# Stepwise mutation of an antibody Fv against a Xenorhabdus bacteriophage protein

The target is a bacteriophage protein from Xenorhabdus, or possibly one domain of it.

Target sequence: MINERLIFTETELSEFNDLMINSFLAQKLNLPLSGNARIWFAGEVDVQLKDGTKFDFNDPNIALPLIVKNKINIDHRESIKVGALASLSGFQHISAVDKAPVRAAMKVLLMMDRIEL

Starting Fv, numbered sequentially along each chain: VH: DVQLQESGPSLVKPSQTLSLTCSVTGDSITSDAWSWIRKFPGNRLEYMGYVLTERYADYNPSLKSRISITRDTSKNQYYLDLNSVTTEDTATYYCANGDLQYWGQGTLVTVSA VL: DIVLTQSPATLSVTPGNSVSLSCRASQSVESHLHWYQQKSHESPRLLIKAASTLMSGIPSRFSGSGSGTDFTLSINSVETEDFGMYFCQQTESWVMTFGGGTKLEIK

This is the structural model for those sequences.
């Protein structure tokens, strides 16, 4: 099922902090979240699953499988002045730039119709 | 140093639309979601909803047919519109950020004929 | 909606004594239960998140405990600045809801 509320433009994503990115990724993956506040997490609380594990794309054990499974390219060429360009393989118009390369890849995931873990 | 301030009328007549503005300083409103909460006489708090982007907002189901929350990033403001008010909508209205850590001072709105 | 029932409605205490405030949820909210203080003529202030995590800048005399449906806010050695309203809030289920509050007042 495609949830169009969970498909974002690059302009929208340029405004998102890491908590928003983690929250929307977990929702897009249909993960069993602890709690139901879409964006609200008191203070800077991590996105937490019902089994007590945290969902944080800054953990390479979470991010790398997502990048590989969903075939996200990360381009570090010198013409990209700050950080990296991430793009969906075969769909170069689905892309994002970020100073953090992994965050660029996560933003591409949020631009796609659906993503897999 | 994020600060929020509510503004708008303190008196609204029944059947009219209650319209409030929250002005945000110290950060861009694009960096968070922005909420409205109200406190009725008798100290009952109700979460009304939030706006995240121009096309993303979620509302308390009890208000969904009457409520709209929008933002204007060029003014760094967001807004509450509550349609078809009755005396039961008399409350102190607060703006707050998404995780309810930063609150405005609140504004009392009385709905009376 | 998840109903949060706070008791007592009013709690009178002499400064220096300790108190406990109760919040009971109509269904499990796991640990997604938060505590706010609201003094007269002020906005609510987040004290404790996720049942037991004390927010930065909140005095250590405040503590929270509980999980599931039964939660407690404890104040050891109440000070005069602690008087006011206390609300619990759940974020387990949309729409987020608040308890009816406990008024902490001087005896």
């Amino acid at each position: 099922m495609i949830n169009e509320r969970l498909i974002f433009t690059e302009t929208e994503l340029s405004e998102f902090n890491d908590l928003m990115i983690n929250s929307f990724l977990a929702q897009k993956l249909n993960l069993p979240l602890s709690g139901n506040a879409r964006i609200w997490f008191a203070g800077e609380v991590d996105v937490q699953l019902k089994d007590g594990t945290k969902f944080d794309f800054n953990d390479p054990n979470i991010a790398l499988p997502l990048i590989v499974k969903n075939k996200i390219n990360i381009d570090h060429r010198e013409s990209i002045k700050v950080g990296a360009l991430a793009s969906l393989s075969g769909f170069q118009h689905i892309s994002a730039v970020d100073k953090a390369p992994v965050r660029a890849a996560m933003k591409v995931l949020l631009m796609m119709d659906r993503i897999e873990l | 140093d994020v600060q929020l301030q509510e503004s708008g009328p303190s008196l609204v007549k029944p059947s009219q639309t209650l319209s409030l503005t929250c002005s945000v300083t110290g950060d861009s409103i694009t960096s968070d979601a922005w909420s409205w909460i109200r406190k009725f006489p008798g100290n009952r708090l109700e979460y009304m909803g939030y706006v995240l982007t121009e096309r993303y907002a979620d509302y308390n189901p009890s208000l969904k047919s009457r409520i709209s929350i929008t933002r204007d990033t060029s003014k760094n403001q967001y807004y509450l519109d509550l349609n078809s008010v009755t005396t039961e909508d008399t409350a102190t209205y607060y703006c707050a950020n998404g995780d309810l850590q930063y609150w405005g001072q609140g504004t009392l709105v009385t709905v009376s004929a | 909606d998840i109903v949060l029932t706070q008791s007592p409605a009013t709690l009178s205490v002499t400064p220096g004594n300790s108190v406990s405030l109760s919040c009971r949820a109509s269904q499990s909210v796991e640990s997604h239960l938060h505590w706010y203080q609201q003094k007269s003529h002020e906005s609510p202030r987040l004290l404790i998140k996720a049942a037991s995590t004390l927010m930065s800048g909140i005095p250590s005399r405040f503590s929270g405990s509980g999980s599931g449906t039964d939660f407690t806010l404890s104040i050891n050695s109440v000070e005069t600045e602690d008087f006011g309203m206390y609300f619990c809030q759940q974020t387990e289920s949309w729409v987020m809801t608040f308890g009816g509050g406990t008024k902490l007042e001087i005896k």

All structures and outcomes here are model predictions, not experimental measurements.

## Step 1. Heavy Thr53Asn and Asp58Ser

Two CDR-H2 residues change together: heavy Thr53, which grazes target Glu12 and Phe16, and heavy Asp58, which forms salt bridges with target Arg5 and Arg38. Predicted binding is reduced, and the starting design remains the current lead. Heavy Asn53 hydrogen-bonds to Glu12, but heavy Ser58 makes no lasting contact and the pose shifts. Lost charge pairing is a plausible cause, although this step cannot separate the mutations.

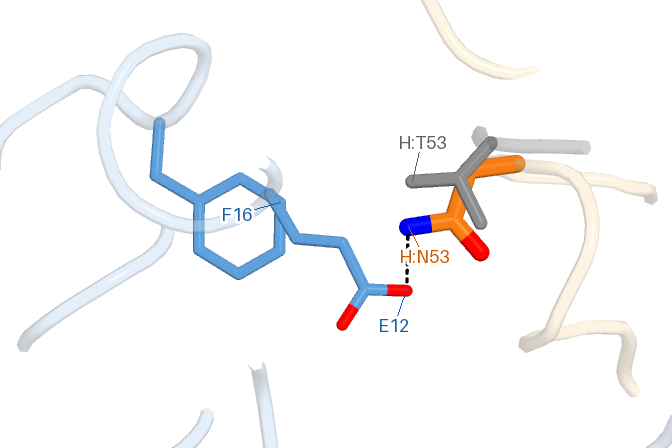
Heavy Thr53Asn near target Glu12 and Phe16, with the old side chain gray, the new one orange and target residues blue. Here and below, any dashes link polar atoms that lie close in one sampled model; the description keeps to bonds found in a majority of the models.

## Step 2. Heavy Tyr50Leu

Leucine replaces heavy Tyr50, a CDR-H2 residue resting against target Ile39. Predicted binding is unchanged, and the mutation is not kept. The leucine only brushes Ile39, and heavy Asp58 loses its salt bridge to target Arg5. New contacts from heavy Tyr56 and Ala57 to the target's N-terminus may compensate.

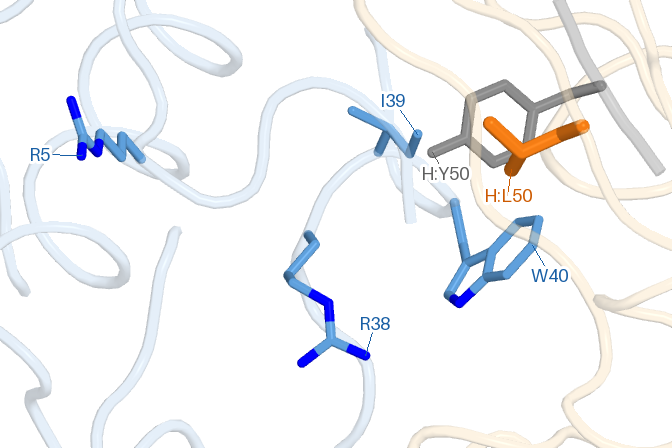
Heavy Tyr50Leu with target Arg5, Arg38, Ile39 and Trp40.

## Step 3. Heavy Leu52Thr

Heavy Leu52 in CDR-H2, nestled against target Phe16, Met20 and Phe24, becomes threonine. The predicted loss is large, so leucine stays. The model cannot place the variant confidently, leaving no contacts to interpret. Threonine is probably too short and polar for this hydrophobic patch.

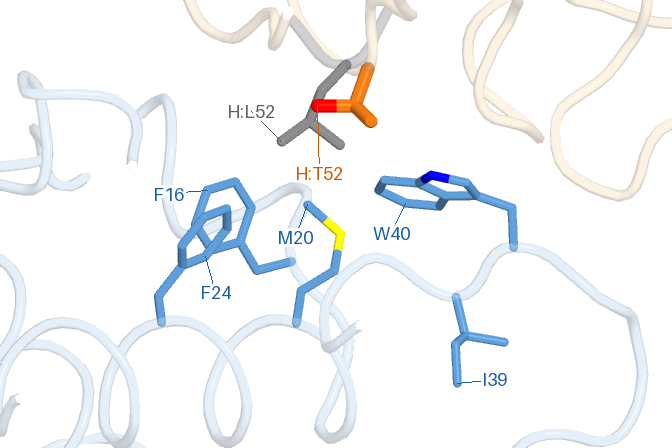
Heavy Leu52Thr with target Phe16, Met20 and Phe24.

## Step 4. Heavy Tyr50Lys

Heavy Tyr50, which contacts target Ile39, changes to lysine. The variant is much less likely to bind, by the model, and is discarded. Lysine lies along target Arg38 and hydrogen-bonds to its backbone, while the pose shifts and heavy Tyr56 and Asp58 lose contacts with target Arg5. A positive charge is probably unwelcome beside these arginines.

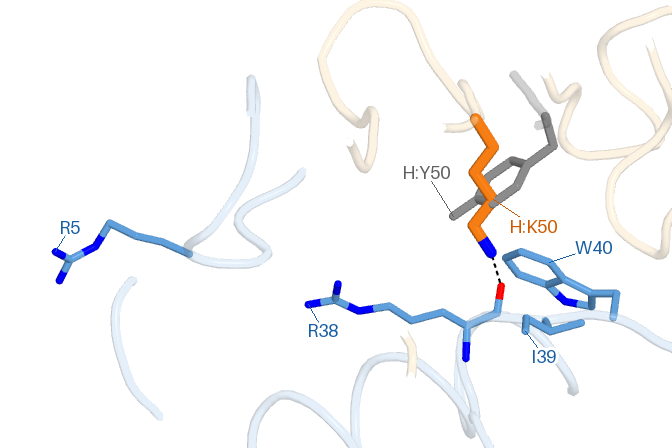
Heavy Tyr50Lys with target Arg5, Arg38, Ile39 and Trp40.

## Step 5. Heavy Ser31Trp

In CDR-H1, tryptophan replaces heavy Ser31, which lightly touches target Asn17 and Met20. There is no clear predicted gain or loss, and serine is retained. The indole rests on target Glu15 and Asn17, but heavy Glu54 now sits near Glu15, so repulsion may offset the added packing.

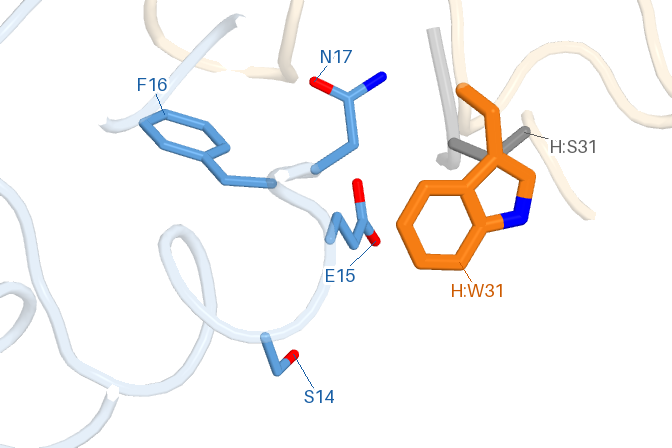
Heavy Ser31Trp with target Glu15, Phe16 and Asn17.

## Step 6. Heavy Tyr56Asp and Leu100Phe

This step alters heavy Tyr56 in CDR-H2, which lies against target Arg5 and Phe8, and heavy Leu100 in CDR-H3, which has no stable target contact. The pair gives a predicted loss and is dropped. Heavy Asp56 forms a salt bridge with Arg5 and touches target Phe24, while heavy Phe100 stays unengaged. The charge pair may not replace the aromatic packing, though an indirect effect of Phe100 remains possible.

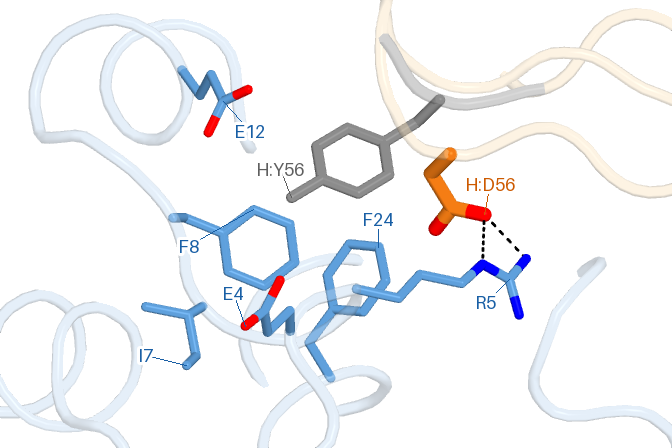
Heavy Tyr56Asp with target Arg5, Phe8 and Phe24.

## Step 7. Heavy Gly98Leu

Heavy Gly98 in CDR-H3, which makes no persistent contact with the target, becomes leucine. Predicted binding is improved, and the variant becomes the current lead. The new side chain reaches target Ile39 and Phe41, probably filling space that glycine leaves empty. Light Lys49 also gains a salt bridge with target Glu44.

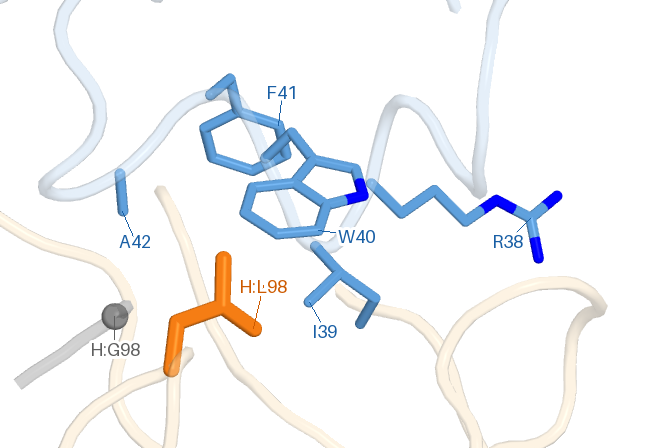
Heavy Gly98Leu with target Ile39, Trp40 and Phe41.

## Step 8. Heavy Thr53Asn

In the current lead, heavy Thr53 hydrogen-bonds to target Glu12 and packs against it and target Phe16. Changing it alone to asparagine reduces predicted binding, so threonine stays. Asparagine only skims these residues, suggesting that threonine's compact, branched shape positions a hydrogen bond better. This mutation may therefore contribute to the loss in step 1.

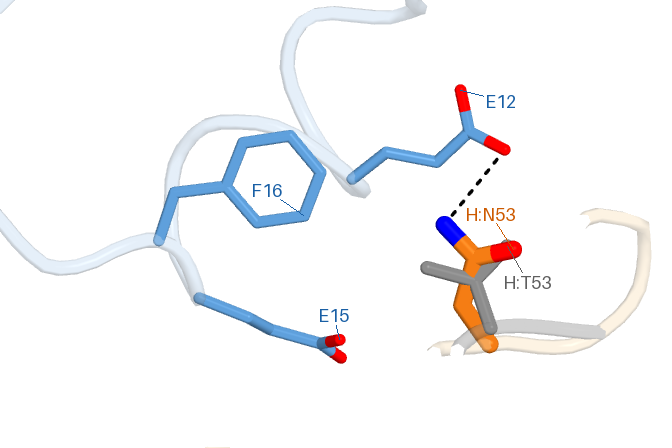
Heavy Thr53Asn with target Glu12, Glu15 and Phe16.

## Step 9. Light Glu92Tyr

Tyrosine replaces light Glu92, a CDR-L3 residue salt-bridged to target Lys50. Predicted binding is unchanged, and the current lead stands. The tyrosine covers target Gly35, hydrogen-bonds to Lys50 and pairs backbone to backbone with target Asn36. These gains may be balanced by losing the salt bridge and some heavy-chain packing against target Arg38 and Ile39.

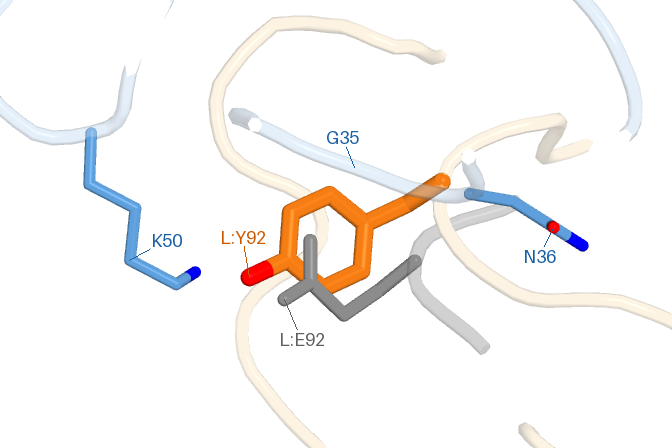
Light Glu92Tyr with target Gly35, Asn36 and Lys50.

## Step 10. Heavy Leu98Asn and Asp99Ser

Adjacent CDR-H3 residues change: heavy Leu98, seated on target Ile39 and Phe41, and heavy Asp99, which grazes target Ala42 and Gly43. The variant is more likely to bind, by the model, and both mutations enter the current lead. Heavy Asn98 hydrogen-bonds to the backbone of target Arg38 and Trp40 while packing against Ile39 and Trp40. Heavy Ser99 and light His34 contact Phe41. An amide seems well suited to this accessible backbone, but neither mutation can be credited alone.

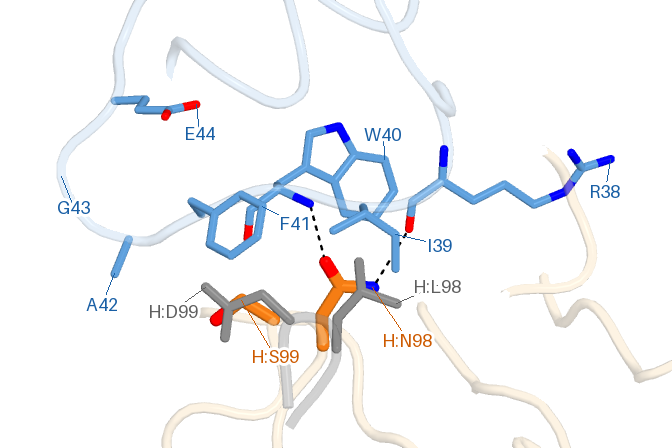
Heavy Leu98Asn and Asp99Ser with target Arg38 through Glu44.

## Step 11. Heavy Arg55Lys

Heavy Arg55 in CDR-H2 forms a salt bridge with target Glu12 and a hydrogen bond to the backbone of target Ile7. Substituting lysine brings a predicted loss and is not carried forward. Lysine keeps the charge but scarcely reaches Glu12, suggesting that arginine's length and forked guanidinium group matter.

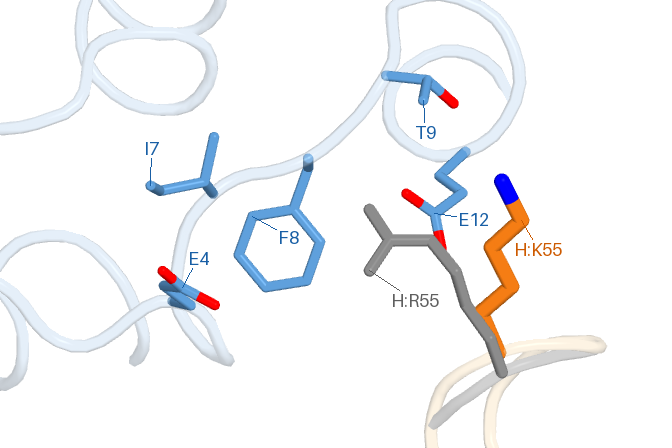
Heavy Arg55Lys with target Ile7 and Glu12.

## Step 12. Heavy Arg55Tyr

The same heavy Arg55, spanning target Ile7 and Glu12, becomes tyrosine. Predicted binding is greatly reduced, and arginine remains. The ring leans on Glu12 without replacing either polar interaction, and heavy Tyr56, Ala57 and Asp58 lose contacts with target Arg5. The missing charge and the disturbance along the loop may together explain the size of the loss.

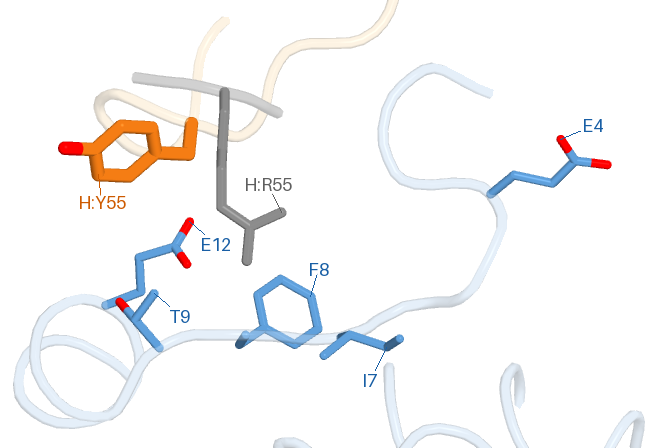
Heavy Arg55Tyr with target Ile7 and Glu12.

## Step 13. Heavy Tyr56Gln

Glutamine replaces heavy Tyr56, which now hydrogen-bonds to target Arg5 and sits against target Arg5, Phe8 and Phe24. By the model, the variant is less likely to bind, and it is set aside. Glutamine contacts Arg5 and bonds to its backbone but leaves both phenylalanines, which probably favor an aromatic partner.

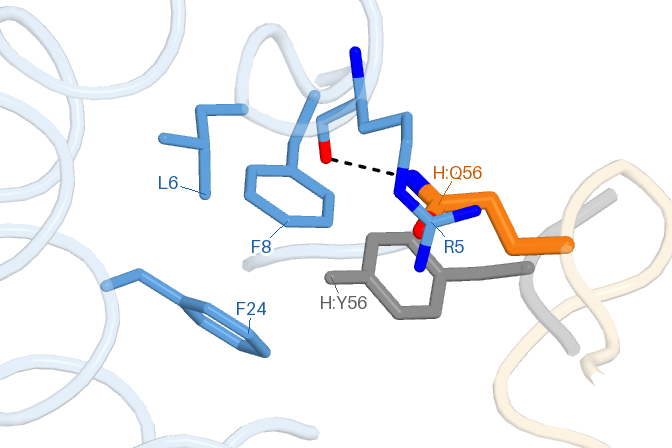
Heavy Tyr56Gln with target Arg5, Phe8 and Phe24.

## Step 14. Heavy Tyr56Glu

Heavy Tyr56, with the same contacts to target Arg5, Phe8 and Phe24, changes to glutamate. A predicted loss follows, leaving the current lead in place. Glutamate only brushes target Met1, Asn3 and Phe24 and forms no salt bridge with Arg5. As with aspartate and glutamine, the missing ring is the likely cost.

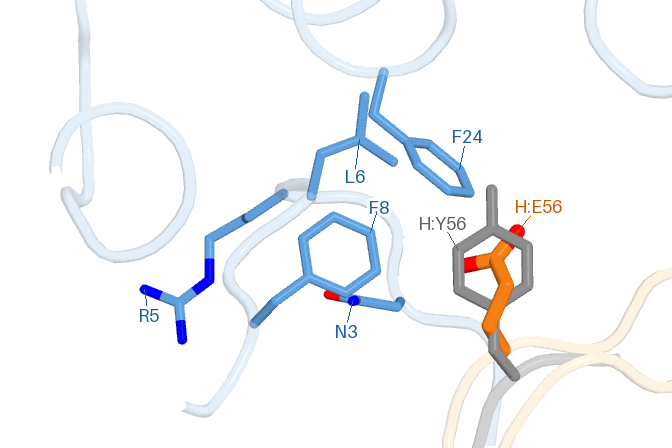
Heavy Tyr56Glu with target Asn3, Arg5, Phe8 and Phe24.

## Step 15. Heavy Thr30Ser and Asp58Ser

Serine replaces both heavy Thr30 in CDR-H1, which touches target Glu15, and heavy Asp58, which pairs with target Arg5 and Arg38. Predicted binding is sharply reduced, and neither mutation is kept. Heavy Ser30 preserves the Glu15 contact, whereas heavy Ser58 trades the salt bridges for a hydrogen bond to Arg38. Together with step 1, this points toward the lost aspartate, although Asp58Ser is not tested alone.

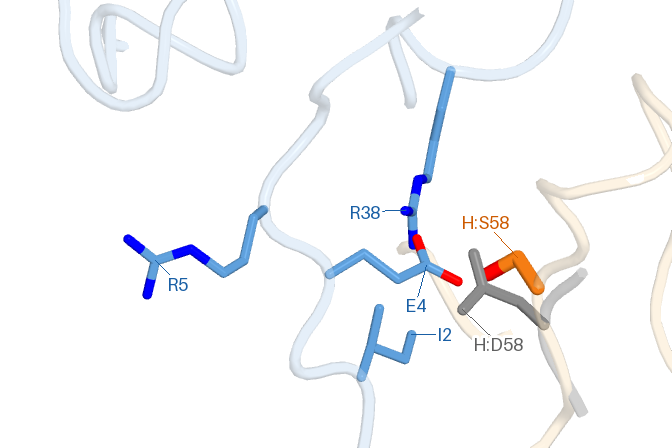
Heavy Asp58Ser with target Arg5 and Arg38.

## Step 16. Light Glu92Tyr

Light Glu92, now making a backbone hydrogen bond with target Asn36 as well as its salt bridge to target Lys50, again becomes tyrosine. The result is a predicted gain, and the mutation joins the current lead. Tyrosine contacts target Gly35, Asn36 and Lys50 as in step 9, so its own contacts do not explain the difference. The altered CDR-H3 may accommodate it better: heavy-chain packing survives here, and light His32 gains a hydrogen bond to the backbone of target Ser34.

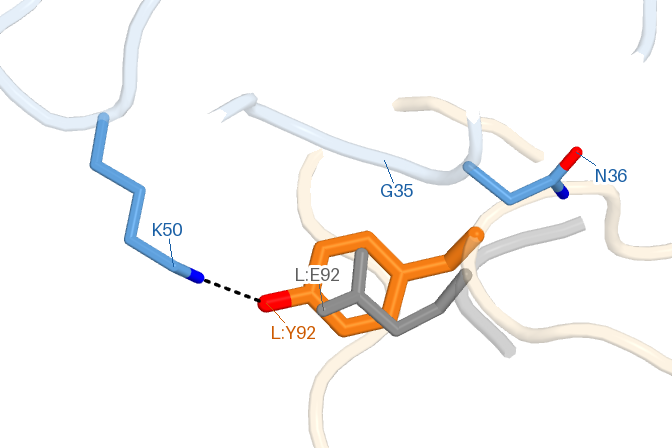
Light Glu92Tyr with target Gly35, Asn36 and Lys50.

## Step 17. Heavy Tyr50Gln

Heavy Tyr50, now resting on target Arg38 and Trp40, is mutated to glutamine. Predicted binding is reduced, so tyrosine is retained. Glutamine bonds to the Arg38 backbone but gives up the ring's packing, and heavy Ala33 and Leu52 lose contact with target Trp40 and Met20, respectively. Alongside the leucine and lysine results, this suggests a preference for hydrophobic bulk.

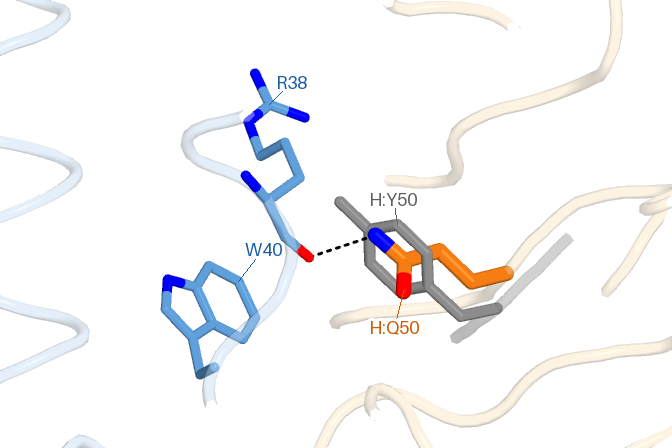
Heavy Tyr50Gln with target Arg38 and Trp40.

## Step 18. Light His34Leu

Leucine replaces light His34, a CDR-L1 residue touching target Phe41. The variant is about as likely to bind, by the model, and is not adopted. Leucine makes the same contact, which appears to depend on packing more than on histidine's polarity.

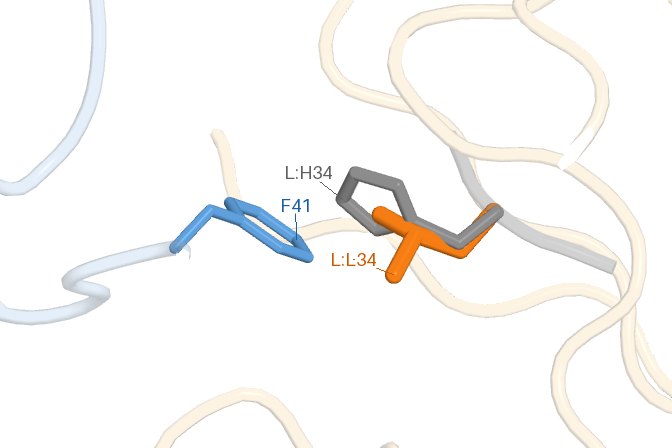
Light His34Leu with target Phe41.

## Final design

The best design is the lead from step 16, carrying heavy Gly98Asn, heavy Asp99Ser and light Glu92Tyr. It shows a large predicted gain over the start, with a confidently modelled interface.

Final Fv: VH: DVQLQESGPSLVKPSQTLSLTCSVTGDSITSDAWSWIRKFPGNRLEYMGYVLTERYADYNPSLKSRISITRDTSKNQYYLDLNSVTTEDTATYYCANNSLQYWGQGTLVTVSA VL: DIVLTQSPATLSVTPGNSVSLSCRASQSVESHLHWYQQKSHESPRLLIKAASTLMSGIPSRFSGSGSGTDFTLSINSVETEDFGMYFCQQTYSWVMTFGGGTKLEIK

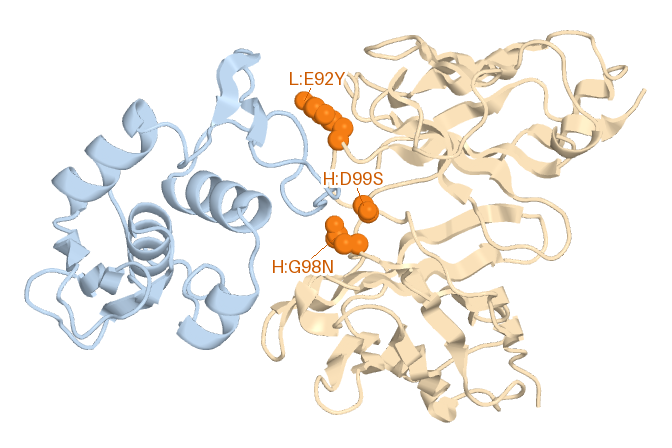
The final complex, with the target pale blue, the binder pale orange and side chains that differ from the start as orange spheres.

## What the target favors in a binder

The predictions favor a CDR-H2 that combines hydrophobic packing with matched charges. Heavy 52 suits leucine against target Phe16, Met20 and Phe24, and heavy 56 suits an aromatic ring beside target Arg5, Phe8 and Phe24. Heavy 50 accepts tyrosine or leucine. Heavy Thr53 and Arg55 engage target Glu12, while heavy Asp58, judged only from paired mutations, complements target Arg5 and Arg38.

Along target Arg38 to Phe41, the model prefers asparagine at heavy 98, bonding to the backbone, together with serine at heavy 99. With that pair present, it also prefers tyrosine at light 92, against target Gly35 and Lys50. Tryptophan at heavy 31 and leucine at light 34 are tolerated without benefit.

The predictions disfavor threonine at heavy 52, asparagine at heavy 53, lysine or tyrosine at heavy 55, and probably serine at heavy 58. They also argue against exchanging the rings at heavy 50 and 56 for charged or amide side chains, even when the exchange creates a new hydrogen bond.